Student: The target is a YlxP-like protein from a SAR202 cluster bacterium, and the binder is an antibody Fv.

The target sequence is: MNVAACVVTLHLFDTYSLKEKRSLIQSLMTQLRGRYNISLAEVESQEHLSLAVLGISCVNTGAAHAQETLDSVVRFIDSKIVGRAEVVDVQTEVLGGFNC

The starting antibody is: VH: EVKLHQSGAELVNPGASVKISCKAPGYFKLVDKIEWVKQRPGHGLEWIGEIKIYTERTNYNEKFKDKATFTADTSSNTAYMQLSSLTSDDSAVYYCAKIIFIYWGQGTTVTVSS VL: DIELTQSPSSMYASLGERVTITCKASQDVGKKVNWFQQKPGKSPKTLIYHASYLMDGVPSRFSGSGSGQDYSLIISSLEFEDMGIYYCLQNYAKPRTFGGGTKLELK

In silico complex, binder last:
């Protein structure tokens, strides 16, 4: 079993309240959960209006497939948020050897 | 707000070793990464390297590969940097940073005595 | 290693003056440039990330611009609290590298 995880750092345009930020981020996360078999949350910088840090993970039998899922997620985020936000950093790990 | 807390100032003898800590609230342990930076007067800021706390995966600046060793403790979400074979050139303020260098620790001053 | 050439190394400026600090990279760094302010005895404070994105709580008189190899930090109207040392950083390639710093002093 392989677990792929990433942290995606976003800059948010034209966000003037934490309520606006949470609405944008929850909408994005709902769309991602609907399209991909992943777990995700905002994991840092919740008090910042223009900065969002998302943590994302998935499991797969193959390490390459787990990584490909996260690559697809990052590409979807990029395409979906055009004009509203920008991905400014992605950090990724793949972990193997889990036995249940 | 993110707070990176570093260990206190160190006064050490030449040839000895010192271990500096950097503790941050864990936000996403699988991918948590800490950057280490050296600042010495007249030499500016130098990146020493990085460690991912959970996997202990490291990248070192080649200039520091034989000087610095990174370790981590996942349970306390603490990164460590050990500096070995200390000389006066190692006297500096050492910082940790995270999230593309957006958040910085308060710094740890290391003074290597004569 | 990507070299960042920061200019000027020091400068004097008057209150209300427009200040420009430049950071030239030895290669294209894809806007992965941060700007920091450092006061004596303090840790660096991030002003700008990704060339032009201002951190929350940083005064709007600060701005950043640039692409490719050429980046700038601009203070539109200098205030007393803006004195200190300014650094750029590239976060495009490892090793990460910093500019040499710009000491900004009141004239």
């Amino acid at each position: 079993m392989n677990v792929a995880a990433c942290v995606v750092t976003l800059h948010l345009f034209d966000t003037y309240s934490l309520k606006e930020k949470r609405s944008l981020i929850q909408s994005l996360m709902t769309q991602l959960r609907g399209r991909y078999n992943i777990s995700l949350a905002e994991v840092e910088s919740q008090e910042h209006l223009s900065l969002a840090v998302l943590g994302i993970s998935c499991v797969n039998t193959g390490a390459a497939h787990a990584q490909e899922t996260l690559d697809s997620v990052v590409r979807f985020i990029d395409s979906k948020i055009v004009g509203r936000a920008e991905v400014v950093d992605v950090q990724t790990e793949v972990l193997g050897g889990f036995n249940c | 707000e993110v707070k990176l807390h570093q260990s206190g100032a160190e006064l050490v003898n030449p040839g000895a070793s010192v271990k500096i800590s950097c503790k941050a609230p864990g936000y996403f342990k699988l991918v948590d990464k800490i950057e280490w930076v050296k600042q010495r007067p007249g030499h500016g800021l130098e990146w020493i390297g990085e460690i991912k706390i959970y996997t202990e995966r490291t990248n070192y600046n080649e200039k520091f590969k034989d000087k610095a060793t990174f370790t981590a403790d996942t349970s306390s979400n603490t990164a460590y940097m050990q500096l070995s074979s200390l000389t006066s050139d190692d006297s500096a303020v050492y910082y940790c940073a995270k999230i593309i260098f957006i958040y910085w620790g308060q710094g740890t001053t290391v003074t290597v005595s004569s | 290693d990507i070299e960042l050439t920061q200019s000027p190394s020091s400068m004097y400026a008057s209150l209300g003056e427009r200040v420009t600090i430049t950071c030239k990279a030895s290669q294209d760094v894809g806007k992965k440039v941060n700007w920091f302010q450092q006061k004596p005895g303090k840790s660096p404070k991030t002003l700008i990330y990704h060339a032009s994105y201002l951190m929350d709580g940083v005064p709007s008189r600060f701005s950043g611009s640039g692409s490719g190899q050429d980046y700038s930090l601009i203070i539109s109207s200098l205030e007393f609290e803006d004195m200190g040392i300014y650094y750029c950083l590239q976060n495009y390639a490892k090793p990460r590298t910093f500019g040499g710093g710009t000491k900004l002093e009141l004239k």

Where do they meet?

Tutor: On a face of target strands bearing Val7, Leu51 and Val88, with acidic residues such as Glu86 and Glu93 and a loop around His48. All structures and binding effects here are predictions from assessing computer-built interfaces, not measurements. Numbering runs sequentially along each chain.

Student: What does heavy-chain Y54F do?

Tutor: The modelled interaction stays about the same. Either ring at this CDR-H2 position rests against target Leu95, so the hydroxyl seems dispensable. The starting design remains the incumbent, our best so far.

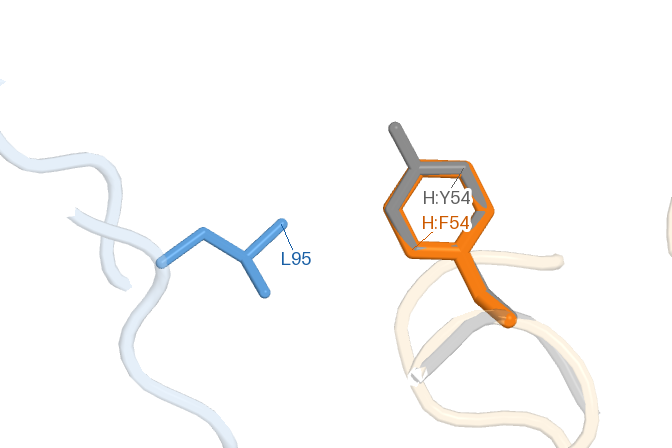
Heavy-chain Y54F, with the old side chain gray, the new one orange and target Leu95 blue. Only one of the repeated predictions is pictured each time, with dashes for its possible hydrogen bonds; some don't hold up in repeat predictions, and the text doesn't count them.

Student: And heavy-chain F28M?

Tutor: Modelled strength is essentially unchanged, so the incumbent stays. In CDR-H1, phenylalanine covers target Ala5, Cys6, Val7, Val43, Gly55 and Ile56, while methionine reaches only Val43. Heavy-chain Thr55 gains a hydrogen bond to target Glu93, but the contacts don't clearly explain why losing so much packing is tolerated.

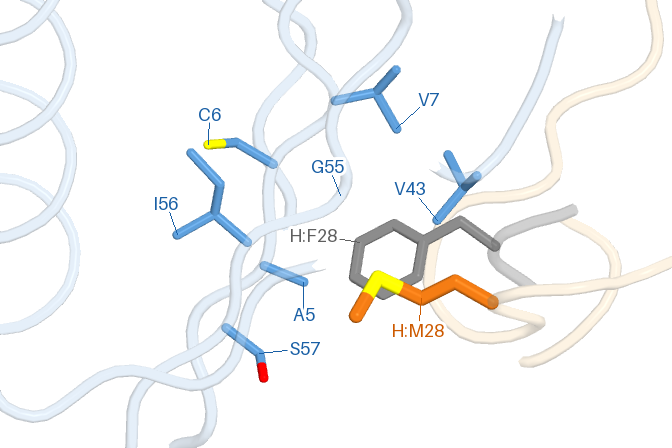
Heavy-chain F28M beside target Ala5, Cys6, Val7, Val43 and Ile56.

Student: What about heavy-chain F28S+I99A with light-chain Y49N+Y53Q?

Tutor: The modelled interaction gets far weaker, and no reliable pose emerges. These swaps shrink side chains that covered the target's strands, including the light-chain tyrosines over target His11 and Val88. Lost nonpolar coverage is a plausible cause, though no single swap can be blamed.

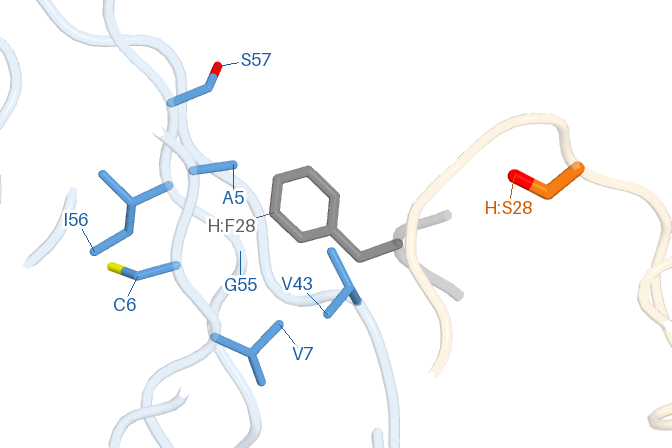
Heavy-chain F28S, laid onto the earlier design's pose, near target Ala5, Val7 and Val43.

Student: How does heavy-chain K29Y+D32Q+Y54V+R57K fare?

Tutor: It strengthens the modelled interaction and becomes the incumbent. In CDR-H1, Tyr29 grazes target Val7 where lysine had no stable contact, and position 32 stays unengaged. In CDR-H2, Val54 still meets target Leu95, and Lys57 preserves the salt bridge to target Glu93. Elsewhere, target Glu47 gains a salt bridge with heavy-chain Lys3 and loses a like-charged neighbour, heavy-chain Glu1. Better charge pairing may help, but the credit belongs to the whole set.

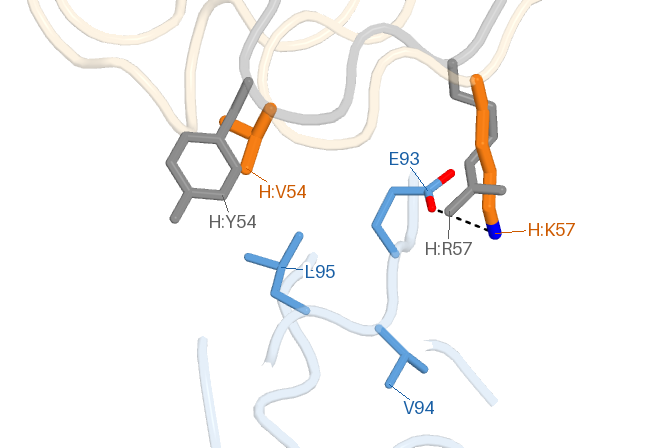
Heavy-chain Y54V+R57K with target Glu93, Val94 and Leu95.

Student: What happens with heavy-chain Y27V+L30Y+K52P and light-chain Y49F?

Tutor: A far weaker modelled interaction results. Heavy-chain Tyr30 finds target Ala5 and Ser57, but heavy-chain Val27 loses target Val43, and the proline gives up lysine's salt bridge to target Glu93. In the light-chain framework, Phe49 keeps the ring packing but cannot hydrogen-bond to target His11 or the Ser50 backbone. The polar losses may outweigh the new packing.

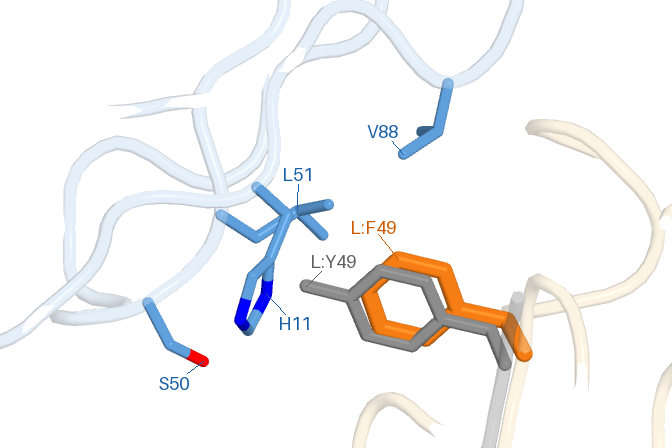
Light-chain Y49F among target His11, Ser50, Leu51 and Val88.

Student: And heavy-chain Y27S+I99L+I100Y with light-chain Y53W?

Tutor: The modelled interaction holds roughly level, leaving the incumbent in place. Heavy-chain Ser27 only brushes target Val43. In CDR-H3, Leu99 still meets target Val53, while Tyr100 keeps target Asp89 and adds Val88. In CDR-L2, Trp53 loses target Val88 but retains His11, Phe13 and a hydrogen bond to Glu86, suggesting that another aromatic can serve there.

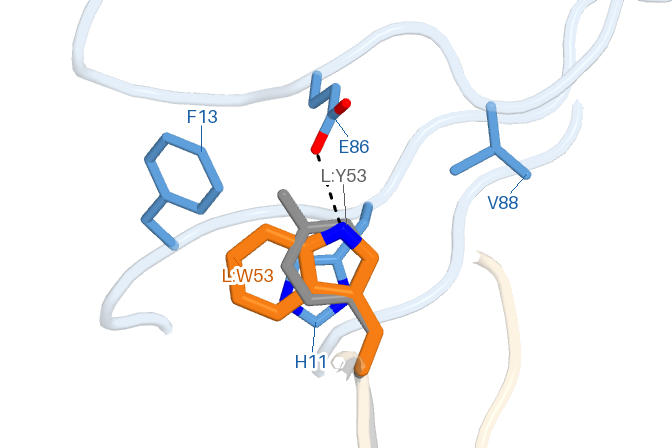
Light-chain Y53W with target His11, Phe13, Glu86 and Val88.

Student: What does light-chain K32V do?

Tutor: It makes no appreciable difference to the modelled interaction and isn't kept. Neither side chain at this CDR-L1 position engages the target consistently, which probably explains why.

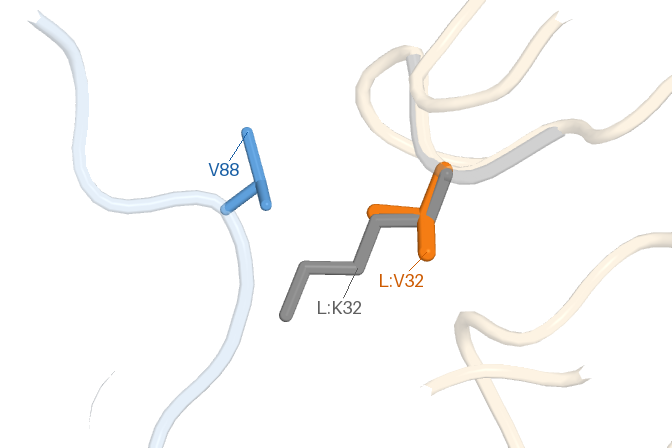
Light-chain K32V shown with target Val88.

Student: And heavy-chain V31A?

Tutor: The modelled interaction gets stronger, making this the incumbent. Valine had no persistent contact in the previous incumbent, whereas alanine's backbone hydrogen-bonds to target Glu93. Heavy-chain Thr55 also bonds to that glutamate, although heavy-chain Lys52 loses its salt bridge there. The smaller side chain may let CDR-H1 settle closer to the strand.

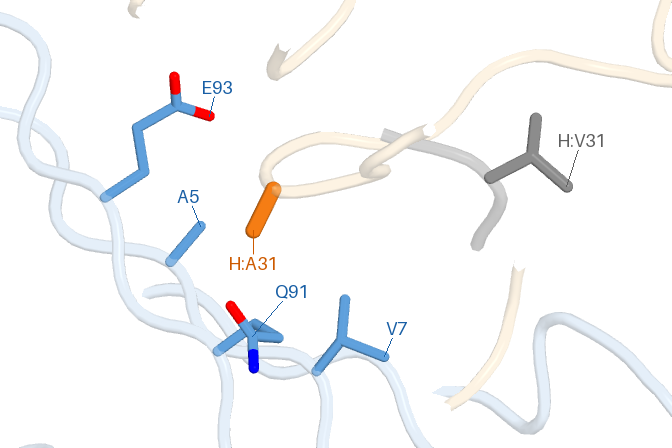
Heavy-chain V31A, with the old binder laid onto the new pose, near target Ala5, Val7, Gln91 and Glu93.

Student: How about heavy-chain Y29W+K33L with light-chain Y49S+Y53S?

Tutor: This weakens the modelled interaction greatly and leaves the pose uncertain. In the incumbent, heavy-chain Tyr29 now lies against target Val7 and Val43 and bonds to Glu44, while heavy-chain Lys33 bonds to target Gln91. Leucine cannot supply that bond, and serines are probably too small to replace the light-chain rings.

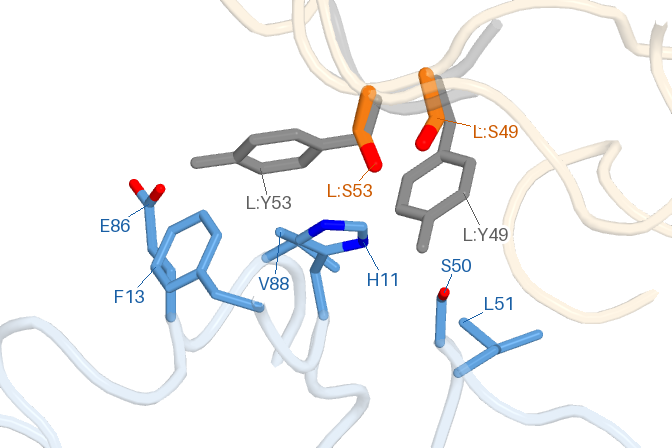
Light-chain Y49S+Y53S, laid onto the earlier design's pose, near target His11, Phe13, Leu51 and Val88.

Student: What comes of heavy-chain I102Q with light-chain Y49V+Y53R+D56N?

Tutor: The modelled interaction is much weaker. Heavy-chain Gln102 adds a hydrogen bond to target His48, and light-chain Arg53 forms a salt bridge with target Glu86. However, both former tyrosine positions let go of target Val88, and light-chain Asn56 loses most of aspartate's hydrogen bonds to the target's His48 loop. The new polar contacts apparently cannot compensate.

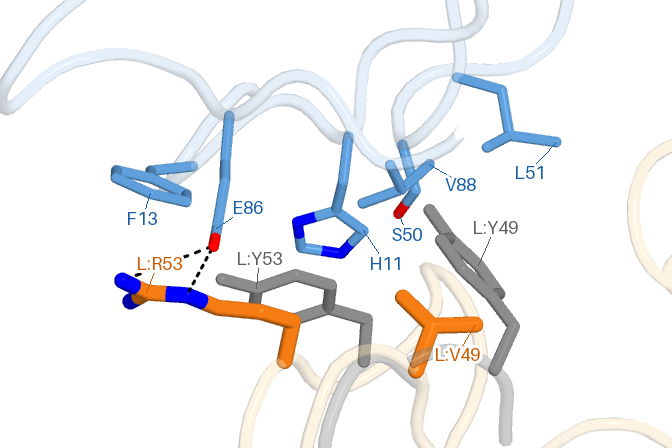
Light-chain Y49V+Y53R with target His11, Phe13, Leu51, Glu86 and Val88.

Student: And heavy-chain I99H+I100L with light-chain Y53V+D56E?

Tutor: Modelled strength falls sharply. Heavy-chain His99 gains a hydrogen bond to target Thr9, and heavy-chain Leu100 keeps target Asp89. But light-chain Val53 reaches only target His11, and light-chain Glu56 loses the bonds to target Leu49 and Ser50. Since glutamate keeps the charge, aspartate's shorter reach may be what suits this loop.

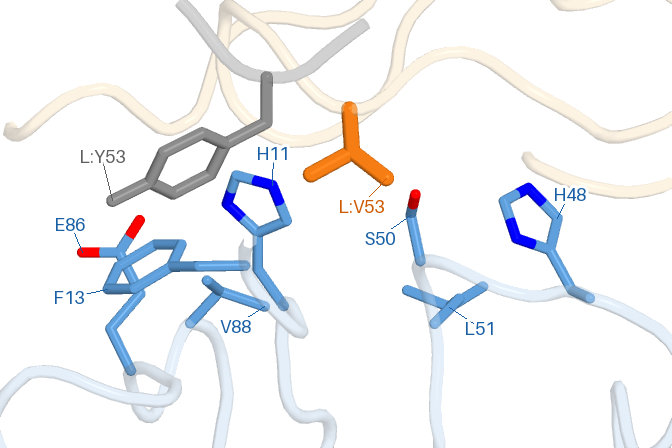
Light-chain Y53V near target His11, Phe13, Glu86 and Val88.

Student: What about heavy-chain L30P+I99L with light-chain Y53F+M55F?

Tutor: The modelled interaction strengthens, and this design takes over as incumbent. Heavy-chain Pro30 keeps target Ala5 and Leu95, while heavy-chain Leu99 keeps target Val53 but leaves Glu44. Light-chain Phe53 retains tyrosine's packing without the bond to target Glu86, and light-chain Phe55 sits against target His48, which methionine hardly reached. That added packing or a stiffer CDR-H1 could contribute, but neither is tested alone.

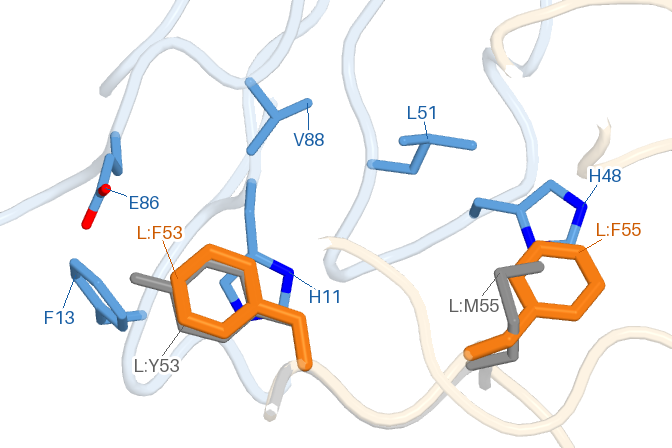
Light-chain Y53F+M55F with target His11, Phe13, His48, Glu86 and Val88.

Student: How does heavy-chain T55G+I100S+I102T with light-chain F53Y compare?

Tutor: It gives a weaker modelled interaction. Light-chain Tyr53 restores the bond to target Glu86. Meanwhile, heavy-chain Gly55 stops packing against target Glu93, heavy-chain Ser100 trades packing for a hydrogen bond at target Asp89, and heavy-chain Thr102 loses target Leu51. Reduced heavy-chain packing seems the likelier cause.

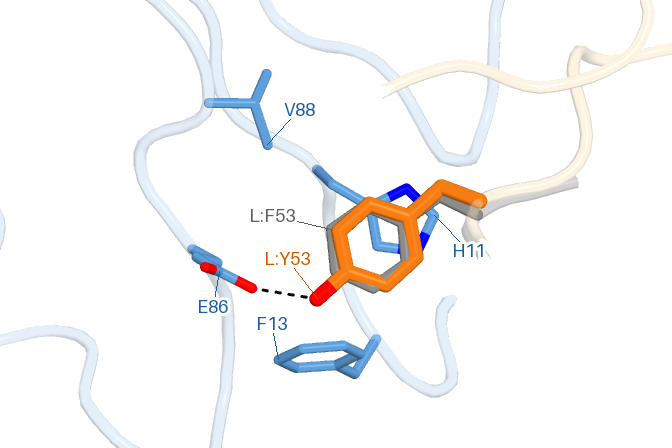
Light-chain F53Y beside target His11, Phe13, Glu86 and Val88.

Student: And heavy-chain Y29R+T55V with light-chain F53I+D56G?

Tutor: Here the modelled interaction becomes far weaker. Heavy-chain Arg29 abandons tyrosine's contacts, and heavy-chain Val55 touches target Glu93 and Leu95 without threonine's hydrogen bond. Light-chain Ile53 retains only target His11, while light-chain Gly56 loses the bonds to the target loop. Isoleucine's limited coverage suggests that being hydrophobic is no substitute for a broad ring.

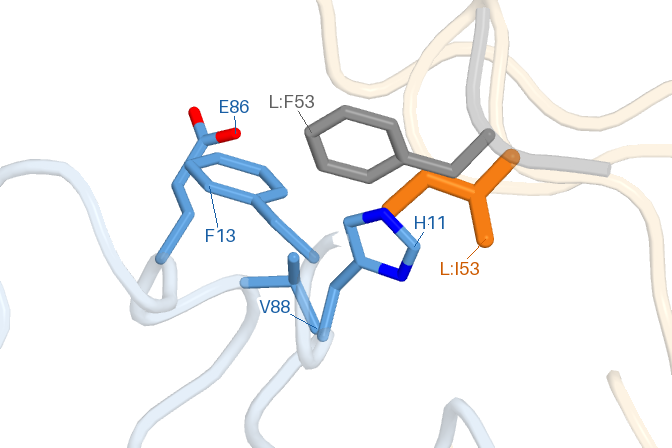
Light-chain F53I with target His11, Phe13, Glu86 and Val88.

Student: What does heavy-chain Y29F+K52N+Y103H with light-chain L54H do?

Tutor: The modelled interaction weakens. Heavy-chain Phe29 reaches more nonpolar surface, including target Ala5 and Ile56, but loses the bond to Glu44. Heavy-chain Asn52 drops the bond to the target's Thr92 backbone, and heavy-chain His103 those to target Ser45 and His48. Light-chain position 54 stays marginal. The missing hydrogen bonds may together explain the decline.

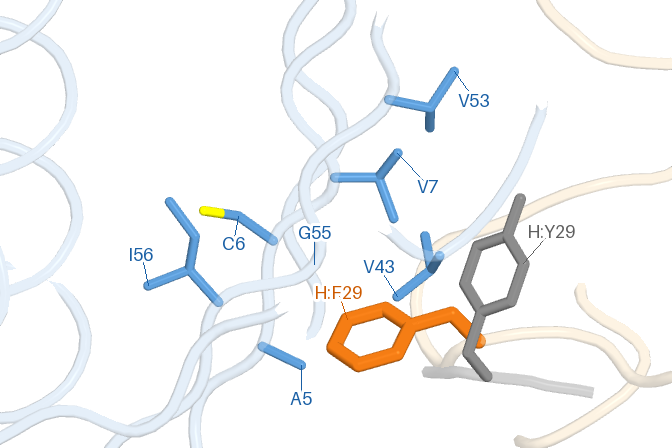
Heavy-chain Y29F among target Ala5, Val7, Val43 and Ile56.

Student: Which design is best overall?

Tutor: The one carrying heavy-chain K29Y+L30P+V31A+D32Q+Y54V+R57K+I99L and light-chain Y53F+M55F. Its modelled interaction is far stronger than the starting design's, and its interface is confidently predicted.

Its sequence is: VH: EVKLHQSGAELVNPGASVKISCKAPGYFYPAQKIEWVKQRPGHGLEWIGEIKIVTEKTNYNEKFKDKATFTADTSSNTAYMQLSSLTSDDSAVYYCAKLIFIYWGQGTTVTVSS VL: DIELTQSPSSMYASLGERVTITCKASQDVGKKVNWFQQKPGKSPKTLIYHASFLFDGVPSRFSGSGSGQDYSLIISSLEFEDMGIYYCLQNYAKPRTFGGGTKLELK

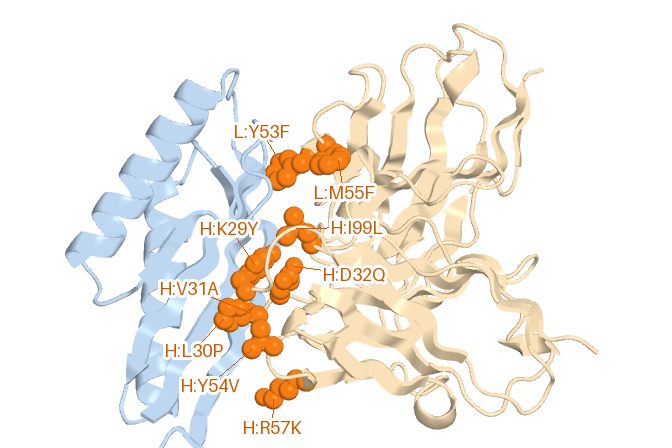
The whole final complex, with the target pale blue, the binder pale orange and side chains that differ from the start as orange spheres.

Student: So what does this target want from a binder?

Tutor: On the light chain, the predictions favor aromatic cover for target His11 and Val88: tyrosine at position 49 and a ring at 53, whose hydroxyl appears optional. They also favor light-chain Phe55 and the short, hydrogen-bonding Asp56 against the target's His48 loop.

On the heavy chain, they favor a small alanine at 31, the only gain traced to a single swap. Heavy-chain Tyr29 combines packing with a bond to target Glu44, and hydrophobic residues at heavy-chain 99, 100 and 102 cover the strands. Around them, heavy-chain Lys3, Lys33, Lys52, Thr55, Lys98 and Tyr103 partner the target's acidic and polar groups.

The predictions argue against replacing light-chain Tyr49 or Asp56, removing the ring at light-chain 53, or trading CDR-H3 packing for small polar side chains, although each warning rests on swaps made in groups.